The target was D-dopachrome decarboxylase from Patellogastropoda, possibly a single domain of it: MPICVVHTSVKDEDIPEGFEKGMAEKVAEVLLKPLTNVTVIVHGGCRLYRKETTLPSCVVQLYSIGVFDAARNPTYTPPLIEFIRSQLKLAENRVVIHYREAEKYQFGQ

The starting binder was an antibody Fv: VH: QVQLQQSGAELMKPGASVKISCKATGYTSTSDNIEWVKQRPGHGLEWIGEINPHYDLKHYNEKFKGKATFTADKSSNTAYMQLSSLTSEDSAVYYCARDIFSSPPYTFYWGQGTSVTVSS VL: DIKMTQSPSSMYASLGERVTITCKASQDIDNELNWFQQKPGKSPKTLIYRASTLMDGVPSRFSGSGSGQDYSLTISSLEYEDMGIYYCLQYIFIRMTFGSGTKLEIK

A model of the two together, with the target as the first chain:
């Protein structure tokens, strides 16, 4: 059950139509999880300060079961950052992803 | 080597719709966007919007919402822009440009342009 | 929206002259700026990306500089083939904004 929370200073009106769905597809592809299990939340217009500036940036919190560890996480980062940077037009070093390994009992439906 | 080939010139009547194609050749990336640009004499270059053909992500300049519609056919590497309800103000040269994301990022390759003339 | 103020709007210059064209952004664009050349009857051609990096095949007499809000394109020694219209483009914040163009003519 991947949950992807995107926080960006890019304003809502400047986020591409379908970004939530595209992000879900990218997460499913990178984590090898079924697309039907992916939820994406996008918060645009956030007040963000990163690396001594308020230039546009993005922070992602990515929760999933059984996929995150020190060895695998570095393999996920490049394709996720490339997608976010190319679609939100973010400069180098303006995206950070916080991976959160979760357990099945932590999710309720 | 990246090349963009656009469809040919169009002569249109007011109120009609026109669809311009932009076919990419060479290697493509899922991160690449197709930009659409209008050029009218005395008005310079004006960004219409963009599409990511792989993920079907679209962003329109607010000025062109309702005027322009983007689609893409991934299997043929072709992007399309449809202009609706044509008026004389839509007479222009329309360019597609490929926004290649790489390391280093963001280089642009331009198509040859498509002239659209709307007769009165 | 980010506005790009390009100057001059047109200019005449002599062969061999140093030419400078400027663009000012309404806010910091973090060097995410391209320069394009459009020769008469042709589509635009990218000369410079990320403010200062030349595209392959662009003559070394072209250079770009600047940061923050203020950017320049320089032709160190003008040649006849450099005649045309020059545009800057910013593309940060996913809204692309072109400068109004600078028409460069040789006297």
């Amino acid at each position: 059950m991947p949950i992807c929370v995107v926080h960006t200073s890019v304003k809502d009106e400047d986020i591409p139509e379908g970004f939530e769905k595209g992000m879900a597809e990218k997460v499913a592809e990178v984590l090898l999880k079924p697309l039907t299990n992916v939820t994406v939340i996008v918060h645009g217009g956030c007040r963000l300060y990163r690396k001594e500036t308020t230039l546009p940036s993005c922070v992602v919190q990515l929760y999933s079961i059984g996929v995150f560890d020190a060895a695998r996480n570095p393999t996920y980062t490049p394709p996720l950052i490339e997608f976010i940077r190319s679609q939100l037009k973010l400069a180098e070093n303006r995206v950070v992803i916080h991976y959160r390994e979760a357990e099945k009992y932590q999710f309720g439906q | 080597q990246v090349q963009l080939q656009q469809s040919g010139a169009e002569l249109m009547k007011p109120g009609a719709s026109v669809k311009i194609s932009c076919k990419a050749t060479g290697y493509t990336s899922t991160s690449d966007n197709i930009e659409w640009v209008k050029q009218r004499p005395g008005h310079g270059l004006e960004w219409i919007g963009e599409i990511n053909p792989h993920y079907d992500l679209k962003h329109y300049n607010e000025k062109f919402k309702g005027k322009a519609t983007f689609t893409a056919d991934k299997s043929s590497n072709t992007a399309y822009m449809q202009l609706s309800s044509l008026t004389s103000e839509d007479s222009a040269v329309y360019y597609c440009a490929r926004d290649i994301f790489s390391s280093p990022p963001y280089t642009f390759y331009w198509g040859q342009g498509t002239s659209v003339t709307v007769s009165s | 929206d980010i506005k790009m103020t390009q100057s001059p709007s047109s200019m005449y210059a002599s062969l061999g002259e140093r030419v400078t064209i400027t663009c000012k952004a309404s806010q910091d664009i973090d060097n995410e700026l391209n320069w394009f050349q459009q020769k008469p009857g042709k589509s635009p051609k990218t000369l410079i990306y990320r403010a200062s990096t030349l595209m392959d095949g662009v003559p070394s007499r072209f250079s770009g500089s600047g940061s923050g809000q203020d950017y320049s394109l320089t032709i160190s020694s003008l040649e006849y083939e450099d005649m045309g219209i020059y545009y800057c483009l910013q593309y940060i914040f996913i809204r692309m904004t072109f400068g109004s163009g600078t028409k460069l003519e040789i006297k």

The site comprised helical residues around D14, F19 to E29 and E82 to L88, together with loop residues including P16 to G18, L55, P56 and K89. Numbering is sequential along each chain; binder residues are marked VH or VL, and unmarked residues belong to the target. All structures and outcomes below are model predictions, untested by experiment.

The first design carried VL F93G, removing a CDR-L3 ring that lay against P56. Predicted affinity fell below that of the starting binder. Glycine only grazed K89, so the loss of ring-to-proline packing was the likely cost.

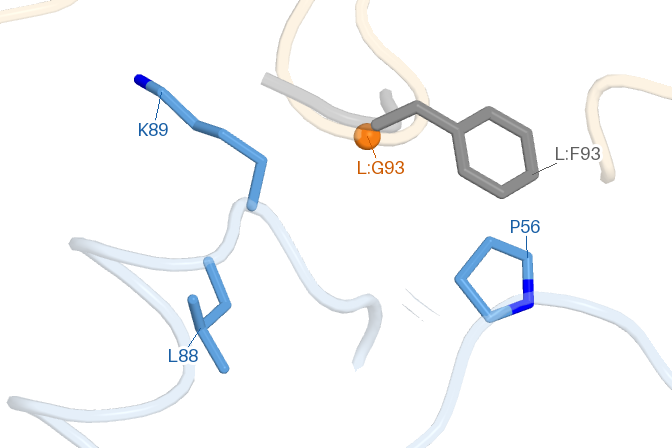
VL F93G near P56, L88 and K89, with the old side chain gray, the new one orange and target residues blue. Here and below, any dashes link polar atoms that lie close in one sampled model; the text counts only contacts that most of the models share.

VH S31Y+Y55R altered a CDR-H1 serine hydrogen-bonded to E82 and a CDR-H2 tyrosine that hydrogen-bonded to K26 and packed against K26 and F83. Introducing the pair sharply lowered predicted affinity. No reliable binding geometry emerged. Crowding near E82 or a positive charge beside K26 could have been responsible.

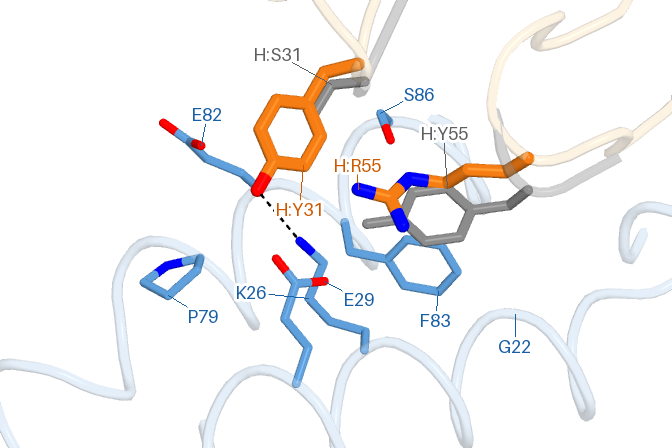
VH S31Y+Y55R with K26, E82, F83 and their neighbors.

VH S31A removed only the hydroxyl that bonded to E82. This variant was predicted to bind less well. Alanine still touched E82 but could not hydrogen-bond to it, suggesting that the hydroxyl mattered. Elsewhere, VL R95 lost its packing against D14.

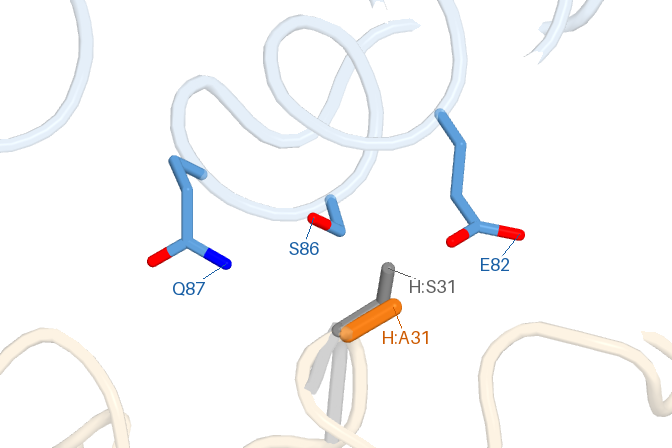
VH S31A beside E82, S86 and Q87.

VH S29N+N52R changed a serine that brushed E82 and an asparagine resting on Q87. The computed effect on binding was a large reduction. The complex could not be modelled with confidence. A long, cationic arginine may have fitted poorly so near K89, although the mutations were not separated.

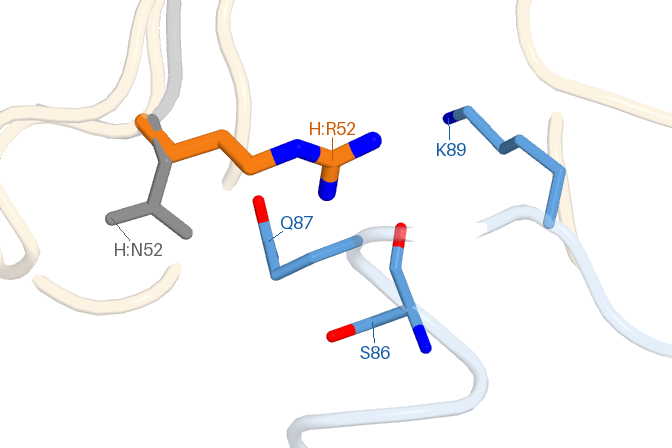
VH N52R laid onto the earlier design's pose, with S86, Q87 and K89.

VH Y55L replaced the tyrosine contacting K26 and F83 with an aliphatic residue. According to the model, it probably impaired binding severely. No dependable pose was found, suggesting that hydrophobicity alone could not substitute for the ring and its hydroxyl.

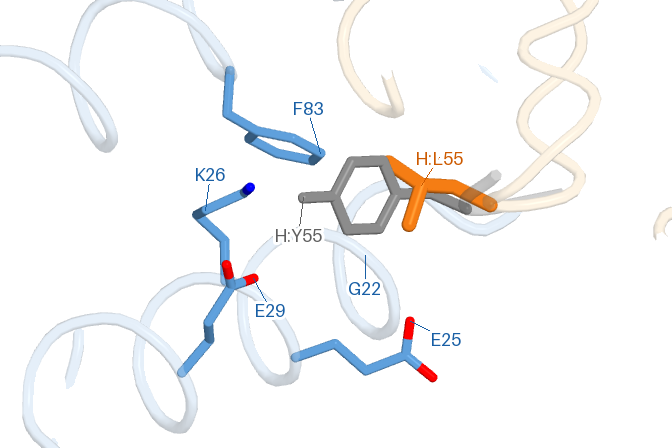
VH Y55L among G22, E25, K26, E29 and F83.

VH H54Y changed a CDR-H2 residue with no persistent target contact. Predicted affinity increased, and this design became the running best. The tyrosine made no persistent contact either, so the contacts did not explain the gain.

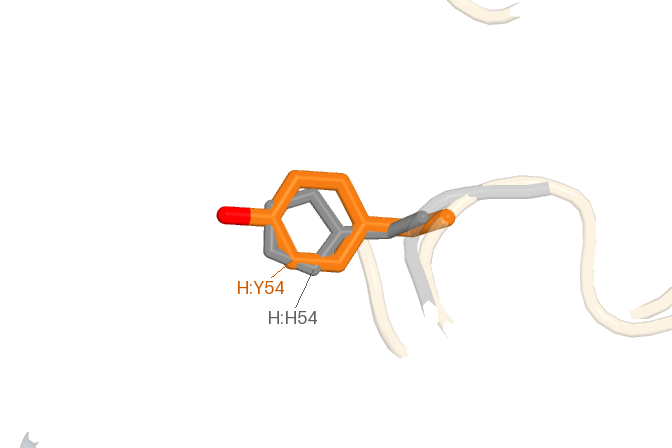
VH H54Y, with no target residue close enough to be drawn.

VH N52F+Y55R replaced the asparagine on Q87 and the tyrosine on K26 and F83. Predicted affinity dropped steeply, and the binder's placement became uncertain. The result was consistent with a need for tyrosine at VH 55, though the bulkier VH F52 may also have contributed.

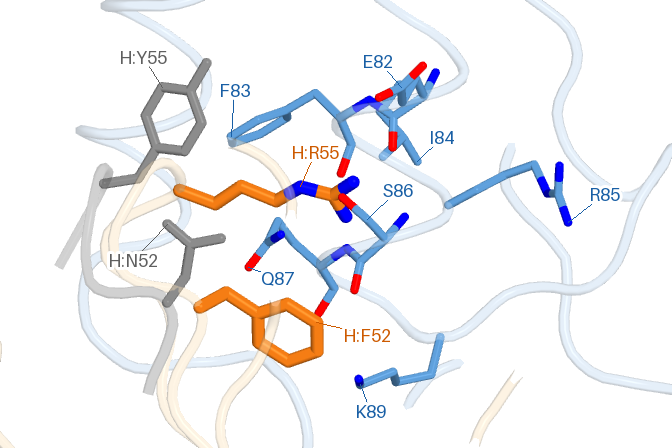
VH N52F+Y55R laid onto the earlier design's pose, with E82 through Q87 and K89.

VH F101A + VL I94W changed a CDR-H3 ring lying across E82, R85 and S86, and a CDR-L3 isoleucine touching V10 and K89. Introducing them lowered predicted affinity. Alanine hardly reached E82 and S86, while tryptophan packed against D14 and hydrogen-bonded to it. VH T30 gained a hydrogen bond to K26, and VH S31 traded its E82 bond for backbone bonds with S86 and Q87. The contacts of VH K58 with E17 and VH H59 with D14 disappeared. The new bonds apparently did not offset these losses, which either mutation could have caused.

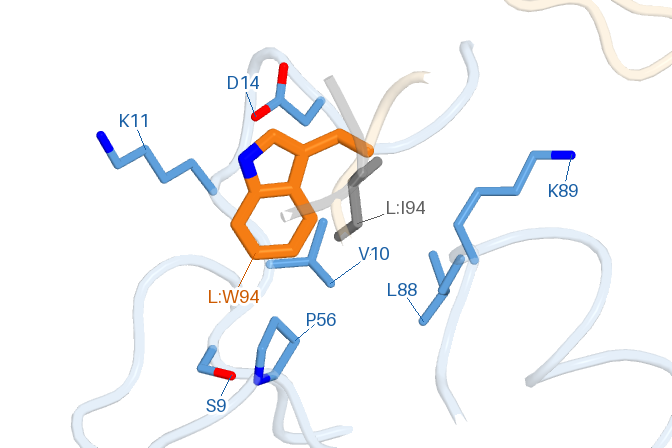
VL I94W with V10, D14, L88, K89 and their neighbors.

VH N33H replaced a CDR-H1 asparagine hydrogen-bonded to the S86 backbone. The modelled interface bound far worse. Histidine instead hydrogen-bonded to and packed against K89, and the salt bridge from VH E35 to that lysine vanished. VL D30 gained contact with L55, but VH K58 and VH H59 lost E17 and D14. The ring probably disturbed the acidic surroundings of K89.

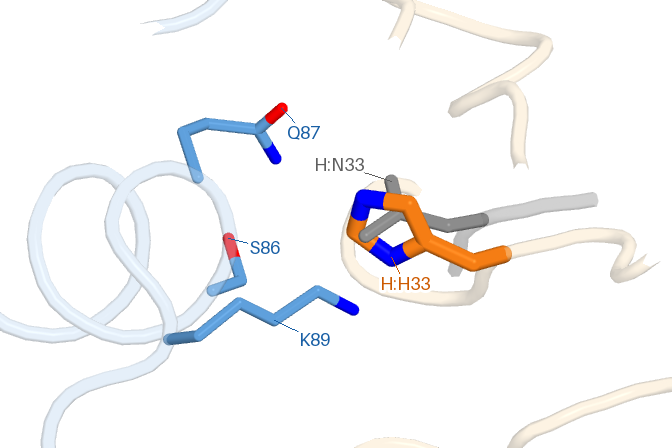
VH N33H beside S86, Q87 and K89.

VH D99S removed a CDR-H3 carboxylate that formed a salt bridge with K89. Judged against the running best, the predicted effect was a reduction in binding. Serine made no lasting contact. VL M96 now touched K89, but the bond from VH N33 to S86 and the packing of VL R95 on D14 were lost. The lysine probably needed the missing negative charge.

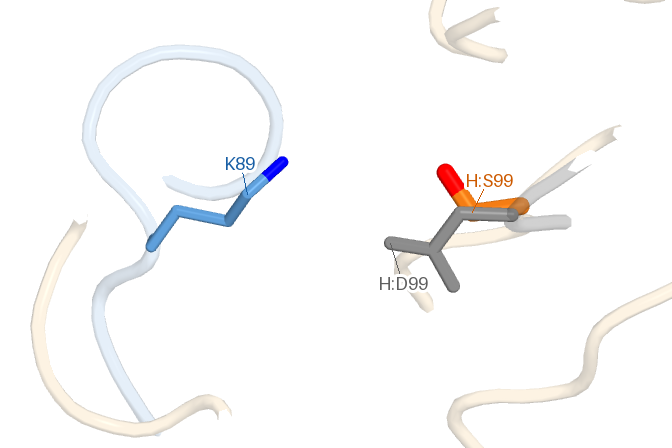
VH D99S beside K89.

VH D99N+F101L neutralized the same aspartate and replaced the ring over E82, R85 and S86. The model indicated that this probably weakened binding greatly, and it gave no trustworthy pose. Losing both charge pairing and aromatic packing was a plausible cause, but their shares were unknown.

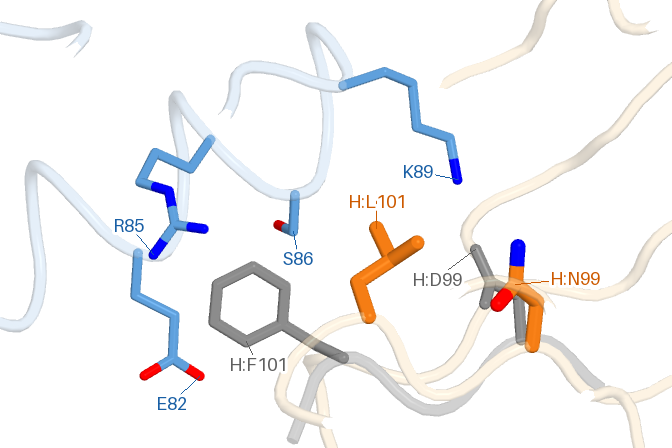
VH D99N+F101L laid onto the earlier design's pose, with E82, R85, S86 and K89.

VH L57I reshaped a CDR-H2 side chain touching P16, G18, F19 and Q87. Computed affinity rose, and the mutation joined VH H54Y in the running best. Isoleucine exchanged G18 for F83 and kept the other contacts. The packing of VH Y55 shifted from K26 to G22, while VH H59 and VH Y60 released D14 and E17. The β-branched shape may have fitted this largely nonpolar patch better.

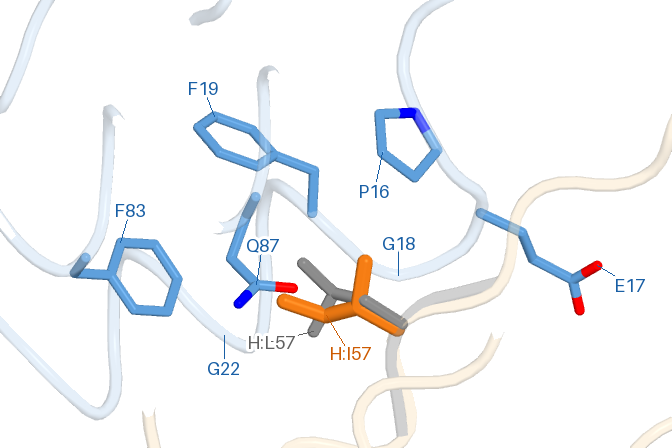
VH L57I among P16, F19, F83, Q87 and their neighbors.

VL R95L replaced the CDR-L3 arginine salt-bridged to D14. Predicted affinity went down. Leucine found no stable partner, presumably because it lacked the reach and charge to engage the aspartate.

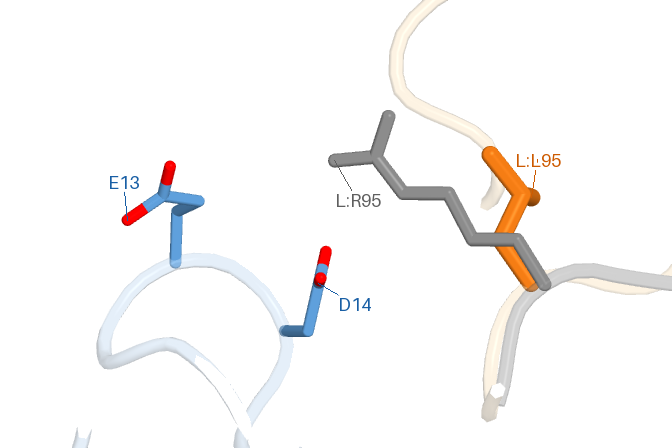
VL R95L near E13 and D14.

VH I57L + VL F93I reverted the isoleucine on P16, F19, F83 and Q87, and replaced the ring on P56. Introducing both reduced predicted affinity. Leucine kept those contacts and added G18, whereas VL I93 had no consistent contact. VH Y60 regained E17, but VH N33 lost its S86 bond and VH Y55 left G22. Both changes could have contributed, given the earlier results at these positions.

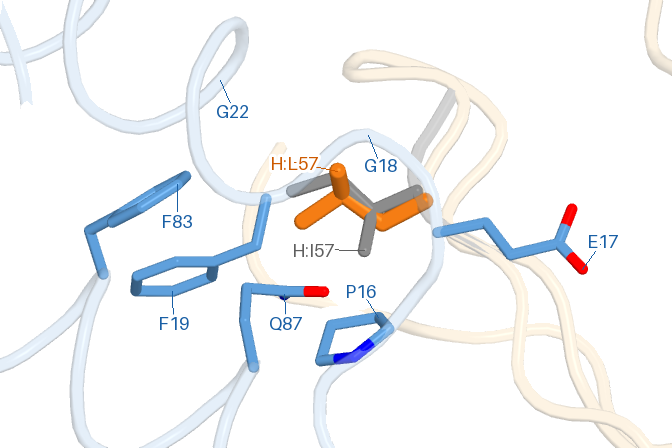
VH I57L among P16, G18, F19, F83, Q87 and their neighbors.

VH S29T+Y106W changed the serine skimming E82 and a CDR-H3 tyrosine packed against K89. This variant was predicted to bind better and became the running best. Threonine made no sustained contact, while tryptophan touched R85 as well as K89. A broad indole suits long cationic side chains and may explain the gain, though neither mutation was tried alone.

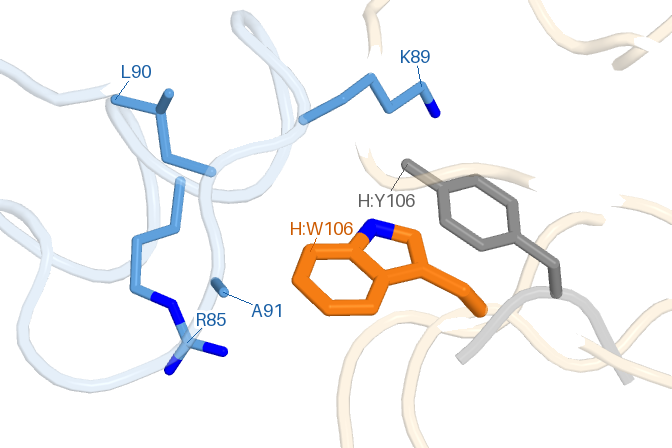
VH Y106W with R85, K89, L90 and A91.

The best design overall carried VH S29T+H54Y+L57I+Y106W. It had a confidently modelled interface and was predicted to bind far better than the starting binder: VH: QVQLQQSGAELMKPGASVKISCKATGYTTTSDNIEWVKQRPGHGLEWIGEINPYYDIKHYNEKFKGKATFTADKSSNTAYMQLSSLTSEDSAVYYCARDIFSSPPWTFYWGQGTSVTVSS VL: DIKMTQSPSSMYASLGERVTITCKASQDIDNELNWFQQKPGKSPKTLIYRASTLMDGVPSRFSGSGSGQDYSLTISSLEYEDMGIYYCLQYIFIRMTFGSGTKLEIK

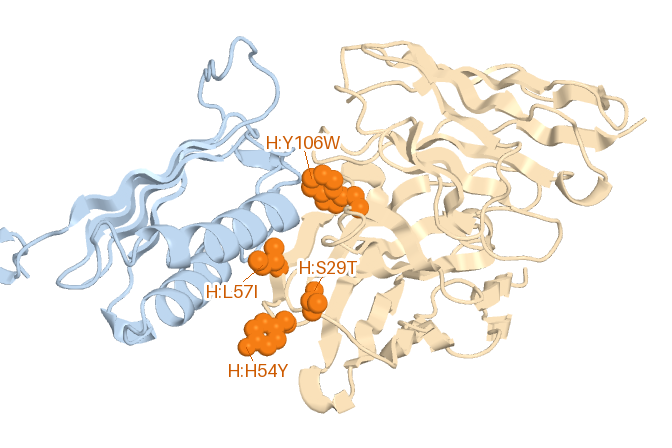
The final complex, with the target pale blue, the binder pale orange and side chains that differ from the start as orange spheres.

Taken together, the predictions favored an acidic setting for K89, supplied by VH E35, VH E50 and VH D99, and an arginine at VL 95 opposite D14. They favored compact hydrogen-bonding residues along the helix from E82 to Q87, namely serine at VH 31 and asparagine at VH 33. Aromatic rings were preferred at VL 93, against P56, and at VH 55, where tyrosine ultimately packed against G22, E25 and F83 and hydrogen-bonded to E29. Isoleucine at VH 57 suited the patch formed by P16, F19 and F83, and tyrosine at VH 54 was favored without any steady contact.

Evidence from combined mutations was less direct, but supported phenylalanine at VH 101, tryptophan at VH 106 and isoleucine at VL 94, and argued against bulky residues at VH 52. The predictions most clearly discouraged removing the charged partners of K89 and D14, placing histidine at VH 33, and giving up the tyrosine at VH 55.